Client: The target is a TfoX N-terminal domain-containing protein from Alphaproteobacteria: MPTKKTVTSTPAEFRRRALACAGAVEGAHMGTADFRVHGKIFATLGSPDPAWGMVKLSAQDQAMRIDAEPAAFKPATGAWGRAGCTLVKLDAVDAVTLESAIRAAWRNVPAKKPPAKKKRS

The starting design is an 89-residue minibinder: GLSPEEKREIIREALEEVRRLLRKAPKKMPPEKIEELRRKFERAEEKFERLYGERLREEGEEDEEEEDDVDEIMFRMFGIYNQLQRLLQ

Predicted starting complex, target first:
Amino acid sequence: MPTKKTVTSTPAEFRRRALACAGAVEGAHMGTADFRVHGKIFATLGSPDPAWGMVKLSAQDQAMRIDAEPAAFKPATGAWGRAGCTLVKLDAVDAVTLESAIRAAWRNVPAKKPPAKKKRS
Amino acid sequence: GLSPEEKREIIREALEEVRRLLRKAPKKMPPEKIEELRRKFERAEEKFERLYGERLREEGEEDEEEEDDVDEIMFRMFGIYNQLQRLLQ
Repeated sequence: MPTKKTVTSTPAEFRRRALACAGAVEGAHMGTADFRVHGKIFATLGSPDPAWGMVKLSAQDQAMRIDAEPAAFKPATGAWGRAGCTLVKLDAVDAVTLESAIRAAWRNVPAKKPPAKKKRS
Repeated sequence: GLSPEEKREIIREALEEVRRLLRKAPKKMPPEKIEELRRKFERAEEKFERLYGERLREEGEEDEEEEDDVDEIMFRMFGIYNQLQRLLQ
């Protein structure tokens, strides 16, 4: 691939990789596709516009990815960025990096804790 | 992980940002769409006030459900914010 040696990603590829995560289900909120595990959103697609995905990362992982690949990752604006919402520019991220980011977001969702039982004896 | 106080502050800032955009909106956007977004904002604001506006120190029922509701408010606000930004641009 001469002028296209770097294969970037598409909305369809983002969606496919998000749904490949174990337990992931697709939904929507406010007209934006979202991907959830244990009822919690770990990724969205098409917000702020179709060129972007979003992955919810820990603060440390968010900072590391933005530092390593600032053309592909940036924090969402203001409060949302501080909450870990990290925008992914689909035409600037390759498949390996995209998959890694989506899986990191999926892993970042806390496991459901079993309810505590108060049986002392 | 964010402390409960940090989460409350983040959501309050998100609400303020959406409120700011809604204040701009009536002059430039379809009234039907603006009213829809305003109603969704008001419901999320009402839920935020219920979760944080009074002390919910009744005997324990609100741990994980409150956390899920907080995250849902945050993502709804982001959705409203992005729709408003697209309409204002």

How does it sit?

Consultant: Binder helices 1 and 3 surround target Trp80. Helix 3 also lays Phe75 against the target's strands and points acidic side chains at target Arg36 and Lys40, while helix 2 reaches target Met30. All structures and outcomes here are computed predictions, plausible but untested by experiment. Each variant is compared with the template, the best design so far.

Client: Binder Glu72 forms a salt bridge with target Arg36. What does p.Glu72Ala do?

Consultant: It ranks about the same, so the template stays. Ala72 makes no lasting contact, which suggests that the bridge adds little.

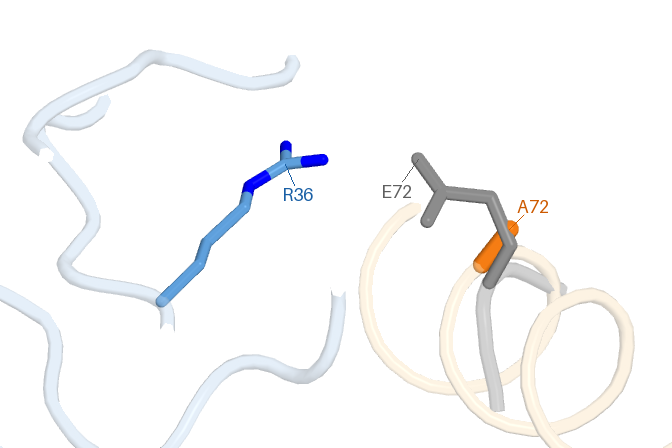
The p.Glu72Ala change, with the old side chain in gray, the new one in orange and target Arg36 in blue. Dashes in these pictures mark polar contacts in a single prediction; only those that persist from model to model count as bonds in the text.

Client: What about p.Phe78Val with p.Asn82Met? Phe78 rests on target Ala76 and Trp80, while Asn82 hydrogen-bonds to target Ser47 and touches Pro48.

Consultant: This is a far poorer predicted binder and is dropped. It has no reliable placement on the target. Lost aromatic bulk, the lost hydrogen bond or both could be responsible.

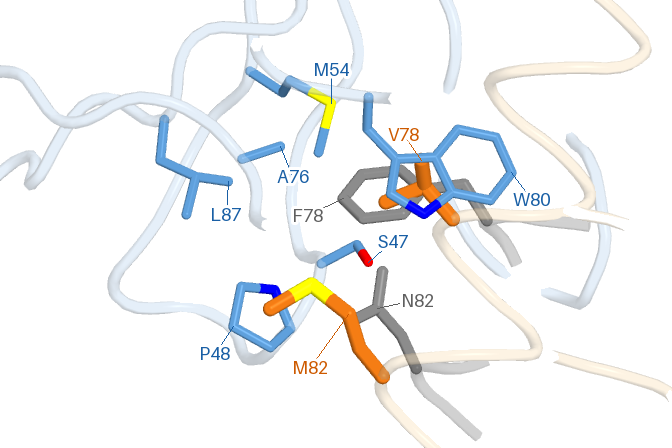
The p.Phe78Val and p.Asn82Met changes near target Ser47, Pro48, Ala76 and Trp80.

Client: Binder Asp68 pairs with the charge of target Lys40. How does p.Asp68Asn fare?

Consultant: It ranks better and becomes the template. Asn68 hydrogen-bonds to target Lys40 and touches Gly39, and binder Glu67 now lies against that lysine too. A neutral amide may keep the polar contact while easing repulsion within this very acidic stretch of the binder.

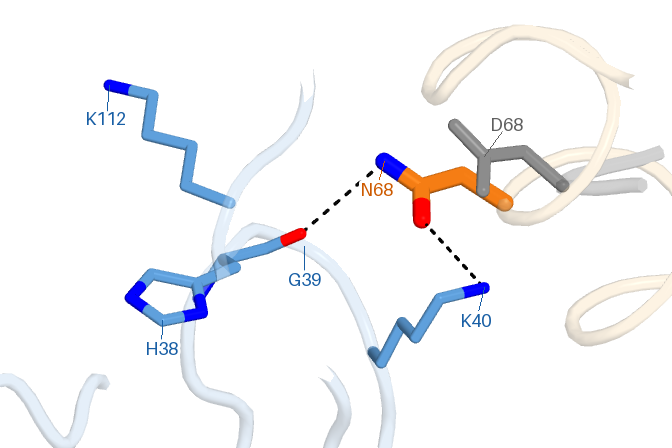
The p.Asp68Asn change beside target His38, Gly39 and Lys40.

Client: And p.Met74Phe with p.Arg76Thr? Met74 contacts target Trp80 and Ala83, with a backbone hydrogen bond to Trp80; Arg76 only grazes target His29 and Met30.

Consultant: The modelled interaction gets stronger, and both are carried forward. Phe74 keeps those contacts and Thr76 settles against target Met30, although binder Met77 leaves target Trp80 and binder Phe78 leaves target Leu87. A rigid ring may fill the space better, or threonine may suit the nonpolar methionine; their contributions cannot be separated.

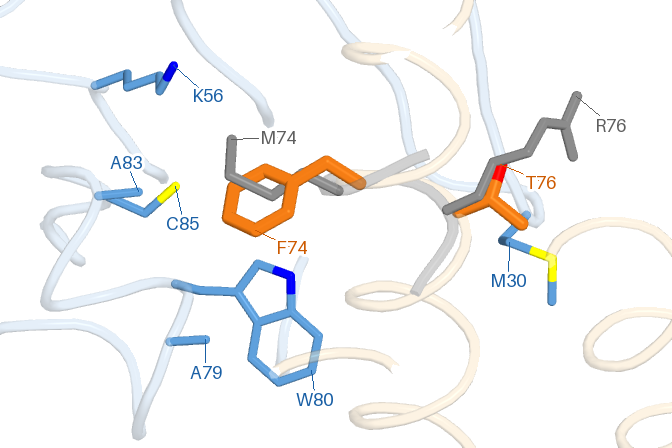
The p.Met74Phe and p.Arg76Thr changes with target Met30, Trp80 and Ala83.

Client: Suppose p.Glu67Ala, p.Asp71Pro and p.Phe75His come together. Glu67 forms salt bridges with target Lys40 and Lys113, Asp71 hydrogen-bonds to the target Ile41 backbone, and Phe75 nestles among target His29, Ile41, Met54, Lys56 and Cys85.

Consultant: That ranks far worse and is set aside. Ala67 and Pro71 hold no contacts, and binder Asn68 loses its own. His75 gains a hydrogen bond to target Lys56 but gives up Met54 and Cys85. Lost charge pairing, a proline-strained helix and a polar ring in a largely hydrophobic pocket are all plausible causes.

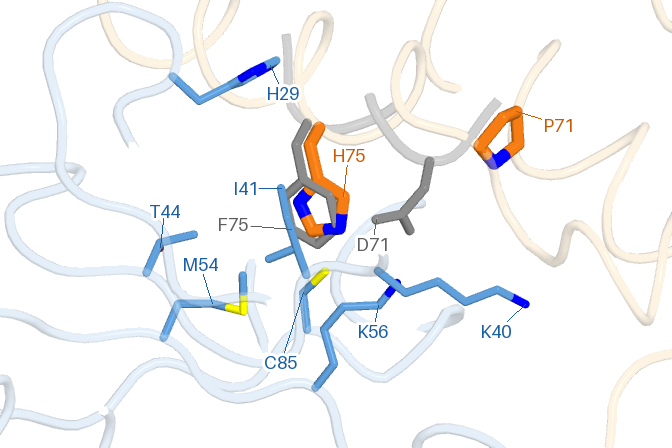
The p.Phe75His and p.Asp71Pro changes near target Ile41, Met54, Lys56 and Cys85.

Client: What of p.Glu13His, p.Val18Ile and p.Phe78Gly? Glu13 pairs with target Arg82, Val18 touches target Trp80, and Phe78 meets target Ala76 and Trp80.

Consultant: The ranking hardly moves, and the template stands. His13 and Ile18 lack steady contacts, and Gly78 just brushes Trp80. However, the binder shifts: its Leu2 reaches target Ala83, its Ile10 moves onto Trp80, and its Lys40 hydrogen-bonds to the target Met30 backbone. These gains may offset the losses, so Phe78 could still matter in the original pose.

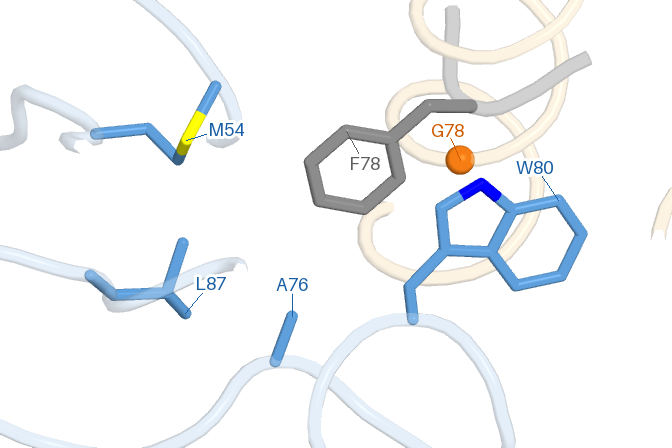
The p.Phe78Gly change with target Met54, Ala76, Trp80 and Leu87.

Client: Back at binder Glu72, the partner of target Arg36, what does p.Glu72Pro give?

Consultant: It is far inferior by the score and is not kept. The bridge disappears, as do binder Asn68's contacts with target Gly39 and Lys40. Since alanine is tolerated here, the likely cause is proline itself, which lacks the backbone NH for helical hydrogen bonding.

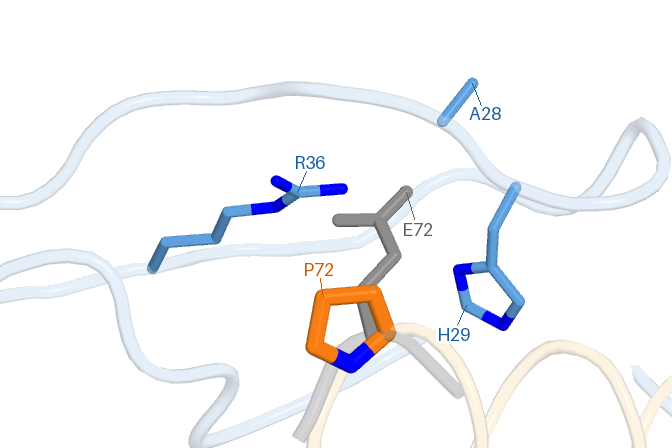
The p.Glu72Pro change near target Ala28, His29 and Arg36.

Client: Binder Ile80 leans on target Met30. Does p.Ile80Thr matter?

Consultant: Predicted affinity is essentially unchanged, so Ile80 stays. Threonine scarcely reaches Met30, while binder Glu17 gains a salt bridge to target Arg82 and binder Phe74 meets target Cys85. The original contact seems minor, or compensated.

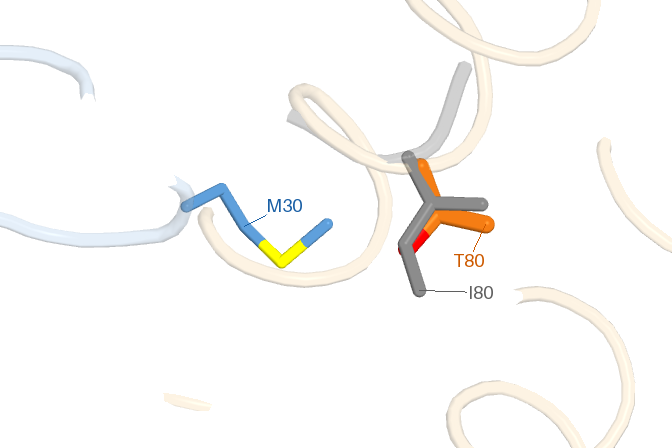
The p.Ile80Thr change beside target Met30.

Client: How about p.Ile10Val with p.Glu58Trp? Ile10 touches target Ala83, and Glu58, in a loop, has no regular partner.

Consultant: The variant ranks level with the template, which is retained. Val10 touches target Ala79 instead, and Trp58 meets target Lys119. That lysine lies in a probably mobile tail, where a contact may be worth little.

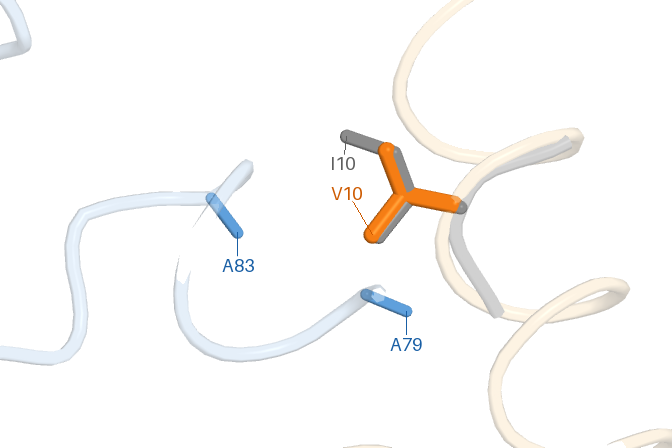
The p.Ile10Val change with target Ala79 and Ala83.

Client: And p.Glu17Met with p.Glu61Ile? Glu17 lies against target Gly78 and Trp80 and hydrogen-bonds to the Ala79 backbone; loop residue Glu61 has no stable contact.

Consultant: The pair is expected to enhance affinity and joins the template. Met17 spreads across target Thr77, Gly78, Ala79 and Trp80, binder Phe74 gains Ala79, and Ile61 grazes target Lys113. Methionine's flexible, nonpolar chain plausibly suits this patch, though the loop change may also contribute.

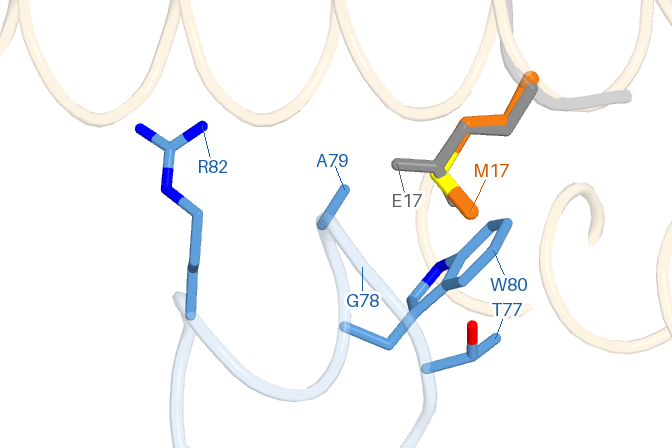
The p.Glu17Met change near target Thr77, Gly78, Ala79 and Trp80.

Client: Binder Ile10 now contacts target Ala79, Arg82 and Ala83, and binder Tyr81 contacts target Thr77 and Trp80. What happens with p.Ile10Leu and p.Tyr81Phe?

Consultant: The modelled interaction is about as strong as before, and neither is adopted. Both residues keep the same partners, though binder Met17 loses target Ala79. Similar shapes appear to serve equally, and the tyrosine hydroxyl looks dispensable.

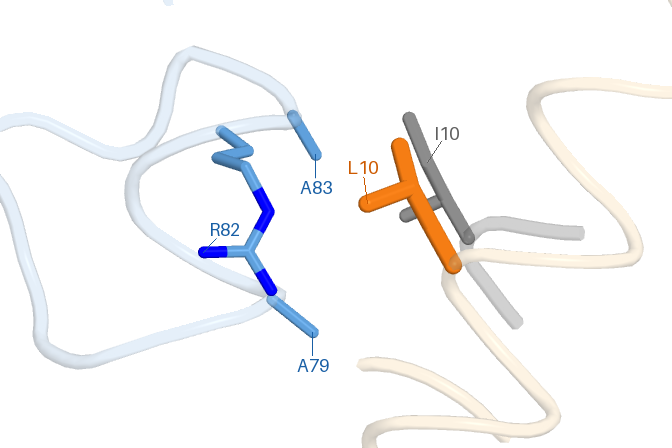
The p.Ile10Leu change beside target Ala79, Arg82 and Ala83.

Client: Consider p.Asp71Gln with p.Ile80Tyr. Asp71 bonds to the target Ile41 backbone and forms a salt bridge with Lys56, while Ile80 rests on target Met30.

Consultant: They are comparable to the template by the score, so it stays. Gln71 hydrogen-bonds to the backbones of target Gly39 and Ile41, and Tyr80 keeps Met30. The salt bridge and a few contacts elsewhere vanish, so gains and losses may cancel.

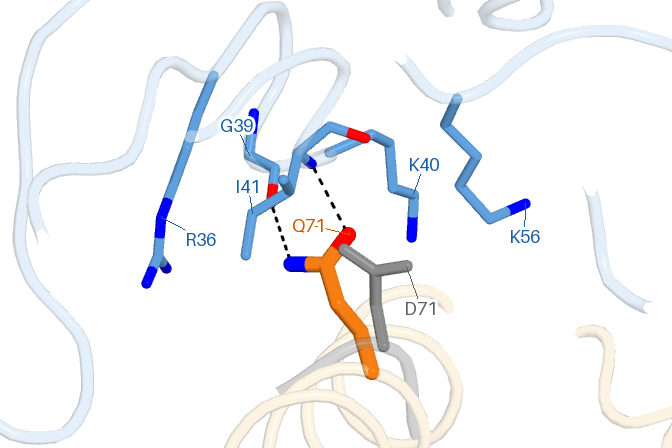
The p.Asp71Gln change with target Gly39, Lys40, Ile41 and Lys56.

Client: What about p.Glu13Arg, p.Val18Ile and p.Asp63Ser? Glu13 pairs with target Arg82 and bonds to the Ala79 backbone, Val18 skims target Trp80, and Asp63 has no steady partner.

Consultant: They are expected to reduce affinity sharply and are discarded. Arg13 and Ile18 hold no contacts, Ser63 brushes target Ala116, and binder Ile10 and Met17 lose some packing. Repulsion between Arg13 and target Arg82 may loosen helix 1. That fits the milder result of the His13 variant, though neither isolates this position.

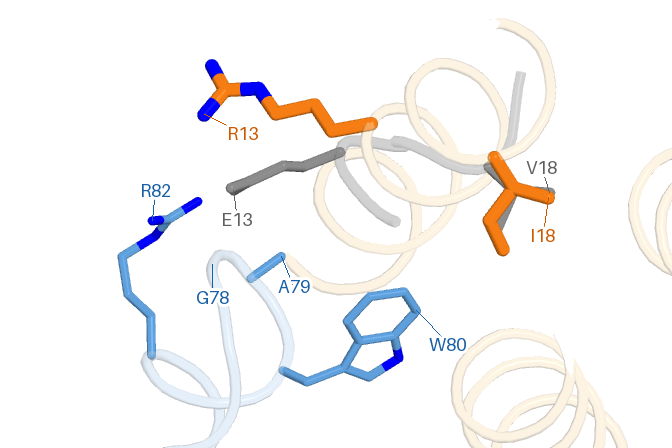
The p.Glu13Arg and p.Val18Ile changes near target Ala79, Trp80 and Arg82.

Client: And p.Ile10Ala, p.Ala14Val and p.Tyr81Phe? Ile10 covers target Ala79, Arg82 and Ala83, Ala14 touches target Trp80, and Tyr81 meets target Thr77 and Trp80.

Consultant: The modelled interaction gets weaker, so the template holds. Val14 and Phe81 keep their partners, but Ala10 hardly reaches Ala79, and binder Met17 and Phe74 lose that residue too. As Phe81 is tolerated in another variant, a gap at position 10 or crowding at 14 seems the likelier cause.

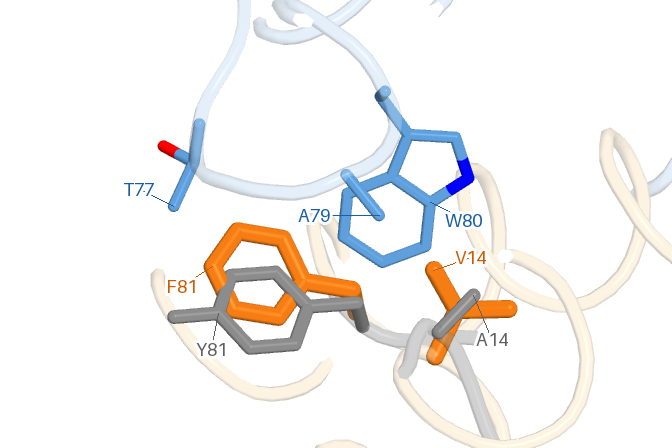
The p.Tyr81Phe and p.Ala14Val changes with target Thr77, Ala79 and Trp80.

Client: What comes of p.Phe74Tyr with p.Asn82His? Phe74 lies against target Ala79, Trp80 and Ala83, with a backbone hydrogen bond to Trp80, and Asn82 hydrogen-bonds to target Ser47.

Consultant: The pair ranks far worse and is left out. Tyr74 keeps Trp80 and bonds to the target Ala79 backbone, but no longer sits snugly on either alanine. His82 touches target Pro48 and lacks the bond to Ser47. A hydroxyl in a tight nonpolar spot, the missing bond or both may explain the drop.

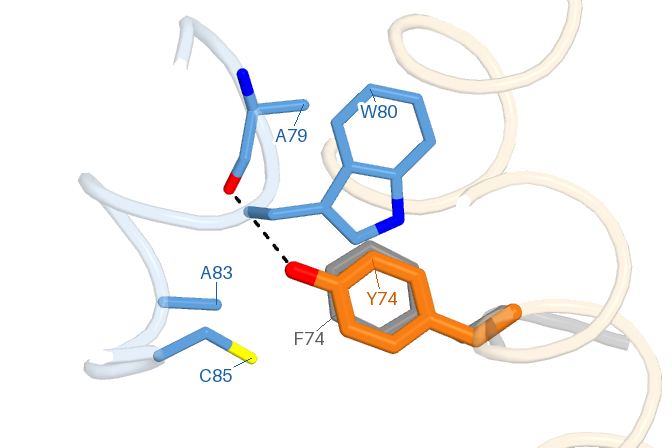
The p.Phe74Tyr change near target Ala79, Trp80, Ala83 and Cys85.

Client: How do p.Lys40Tyr, p.Gly79Pro and p.Tyr81Phe fare? The binder's Lys40 contacts target Met30, which Gly79 only grazes, and Tyr81 still meets target Thr77 and Trp80.

Consultant: This is a better predicted binder and the new template. Tyr40 rests on target Met30, Pro79 on target His29 and Met30, and Phe81 keeps its partners. Binder Phe75 gains target Thr44, and binder Phe78 gains target Ser47 and Pro48, although binder Met17 loses Thr77 and binder Gln83 its hydrogen bond to Met30. Proline may fill a gap or adjust the helix so the rings sit closer, but Tyr40 and Phe81 could share the credit.

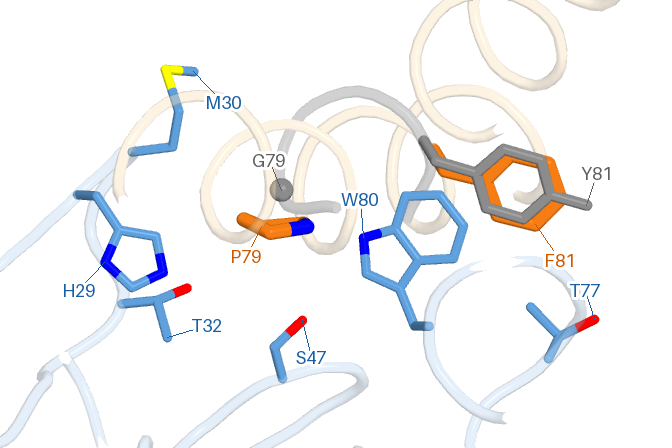
The p.Tyr81Phe and p.Gly79Pro changes with target His29, Met30, Thr77 and Trp80.

Client: And p.Ile10Phe with p.Glu67Ala? Ile10 touches target Ala79, Arg82 and Ala83, and Glu67 forms salt bridges with target Lys40 and Lys113.

Consultant: The variant is far inferior by the score, so the template stays. Phe10 keeps the same partners, but Ala67 has none, and binder Ile61, Thr76 and Phe78 lose target Lys113, Met30 and Pro48, respectively. Both variants carrying Ala67 fare badly, which points to the lost salt bridges, although the larger ring at position 10 could also displace the binder.

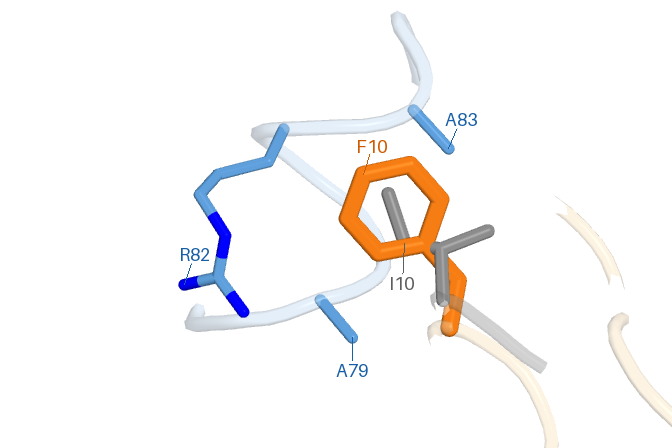
The p.Ile10Phe change beside target Ala79, Arg82 and Ala83.

Client: Which design is best overall?

Consultant: The one combining p.Glu17Met, p.Lys40Tyr, p.Glu61Ile, p.Asp68Asn, p.Met74Phe, p.Arg76Thr, p.Gly79Pro and p.Tyr81Phe. It ranks far better than the start, and its interface is predicted with confidence. Its sequence is: GLSPEEKREIIREALEMVRRLLRKAPKKMPPEKIEELRRYFERAEEKFERLYGERLREEGIEDEEEENDVDEIFFTMFPIFNQLQRLLQ

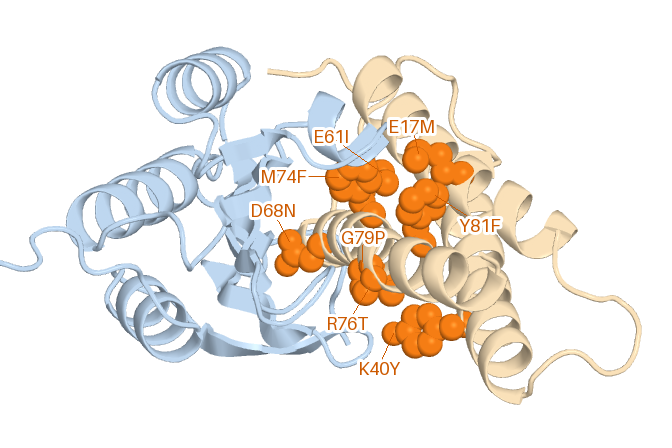
The whole final complex, with the target in pale blue, the binder in pale orange and side chains that differ from the start as orange spheres.

Client: So what does this target want from a binder?

Consultant: The predictions favor a nonpolar collar around target Trp80, made of binder Phe74, Phe78, an aromatic ring at 81, Met17, a small residue at 14 and a medium aliphatic one at 10. Binder Phe75 fills the pocket by target Ile41, Met54 and Cys85, while binder Tyr40, Thr76 and Pro79 cover target Met30.

At the rim, they favor binder Glu13 facing target Arg82, binder Glu67 and Asn68 at target Lys40, and binder Asn82 bonding to target Ser47. Binder position 80 looks tolerant, and the salt bridge from 72 dispensable.

The clearest thing to avoid is proline at 72, even though proline is accommodated at 79. Binder Arg13, Ala67, Pro71, Tyr74, His75 and replacements of Asn82 also look unfavorable, but each appears only alongside other changes, so those warnings are less certain.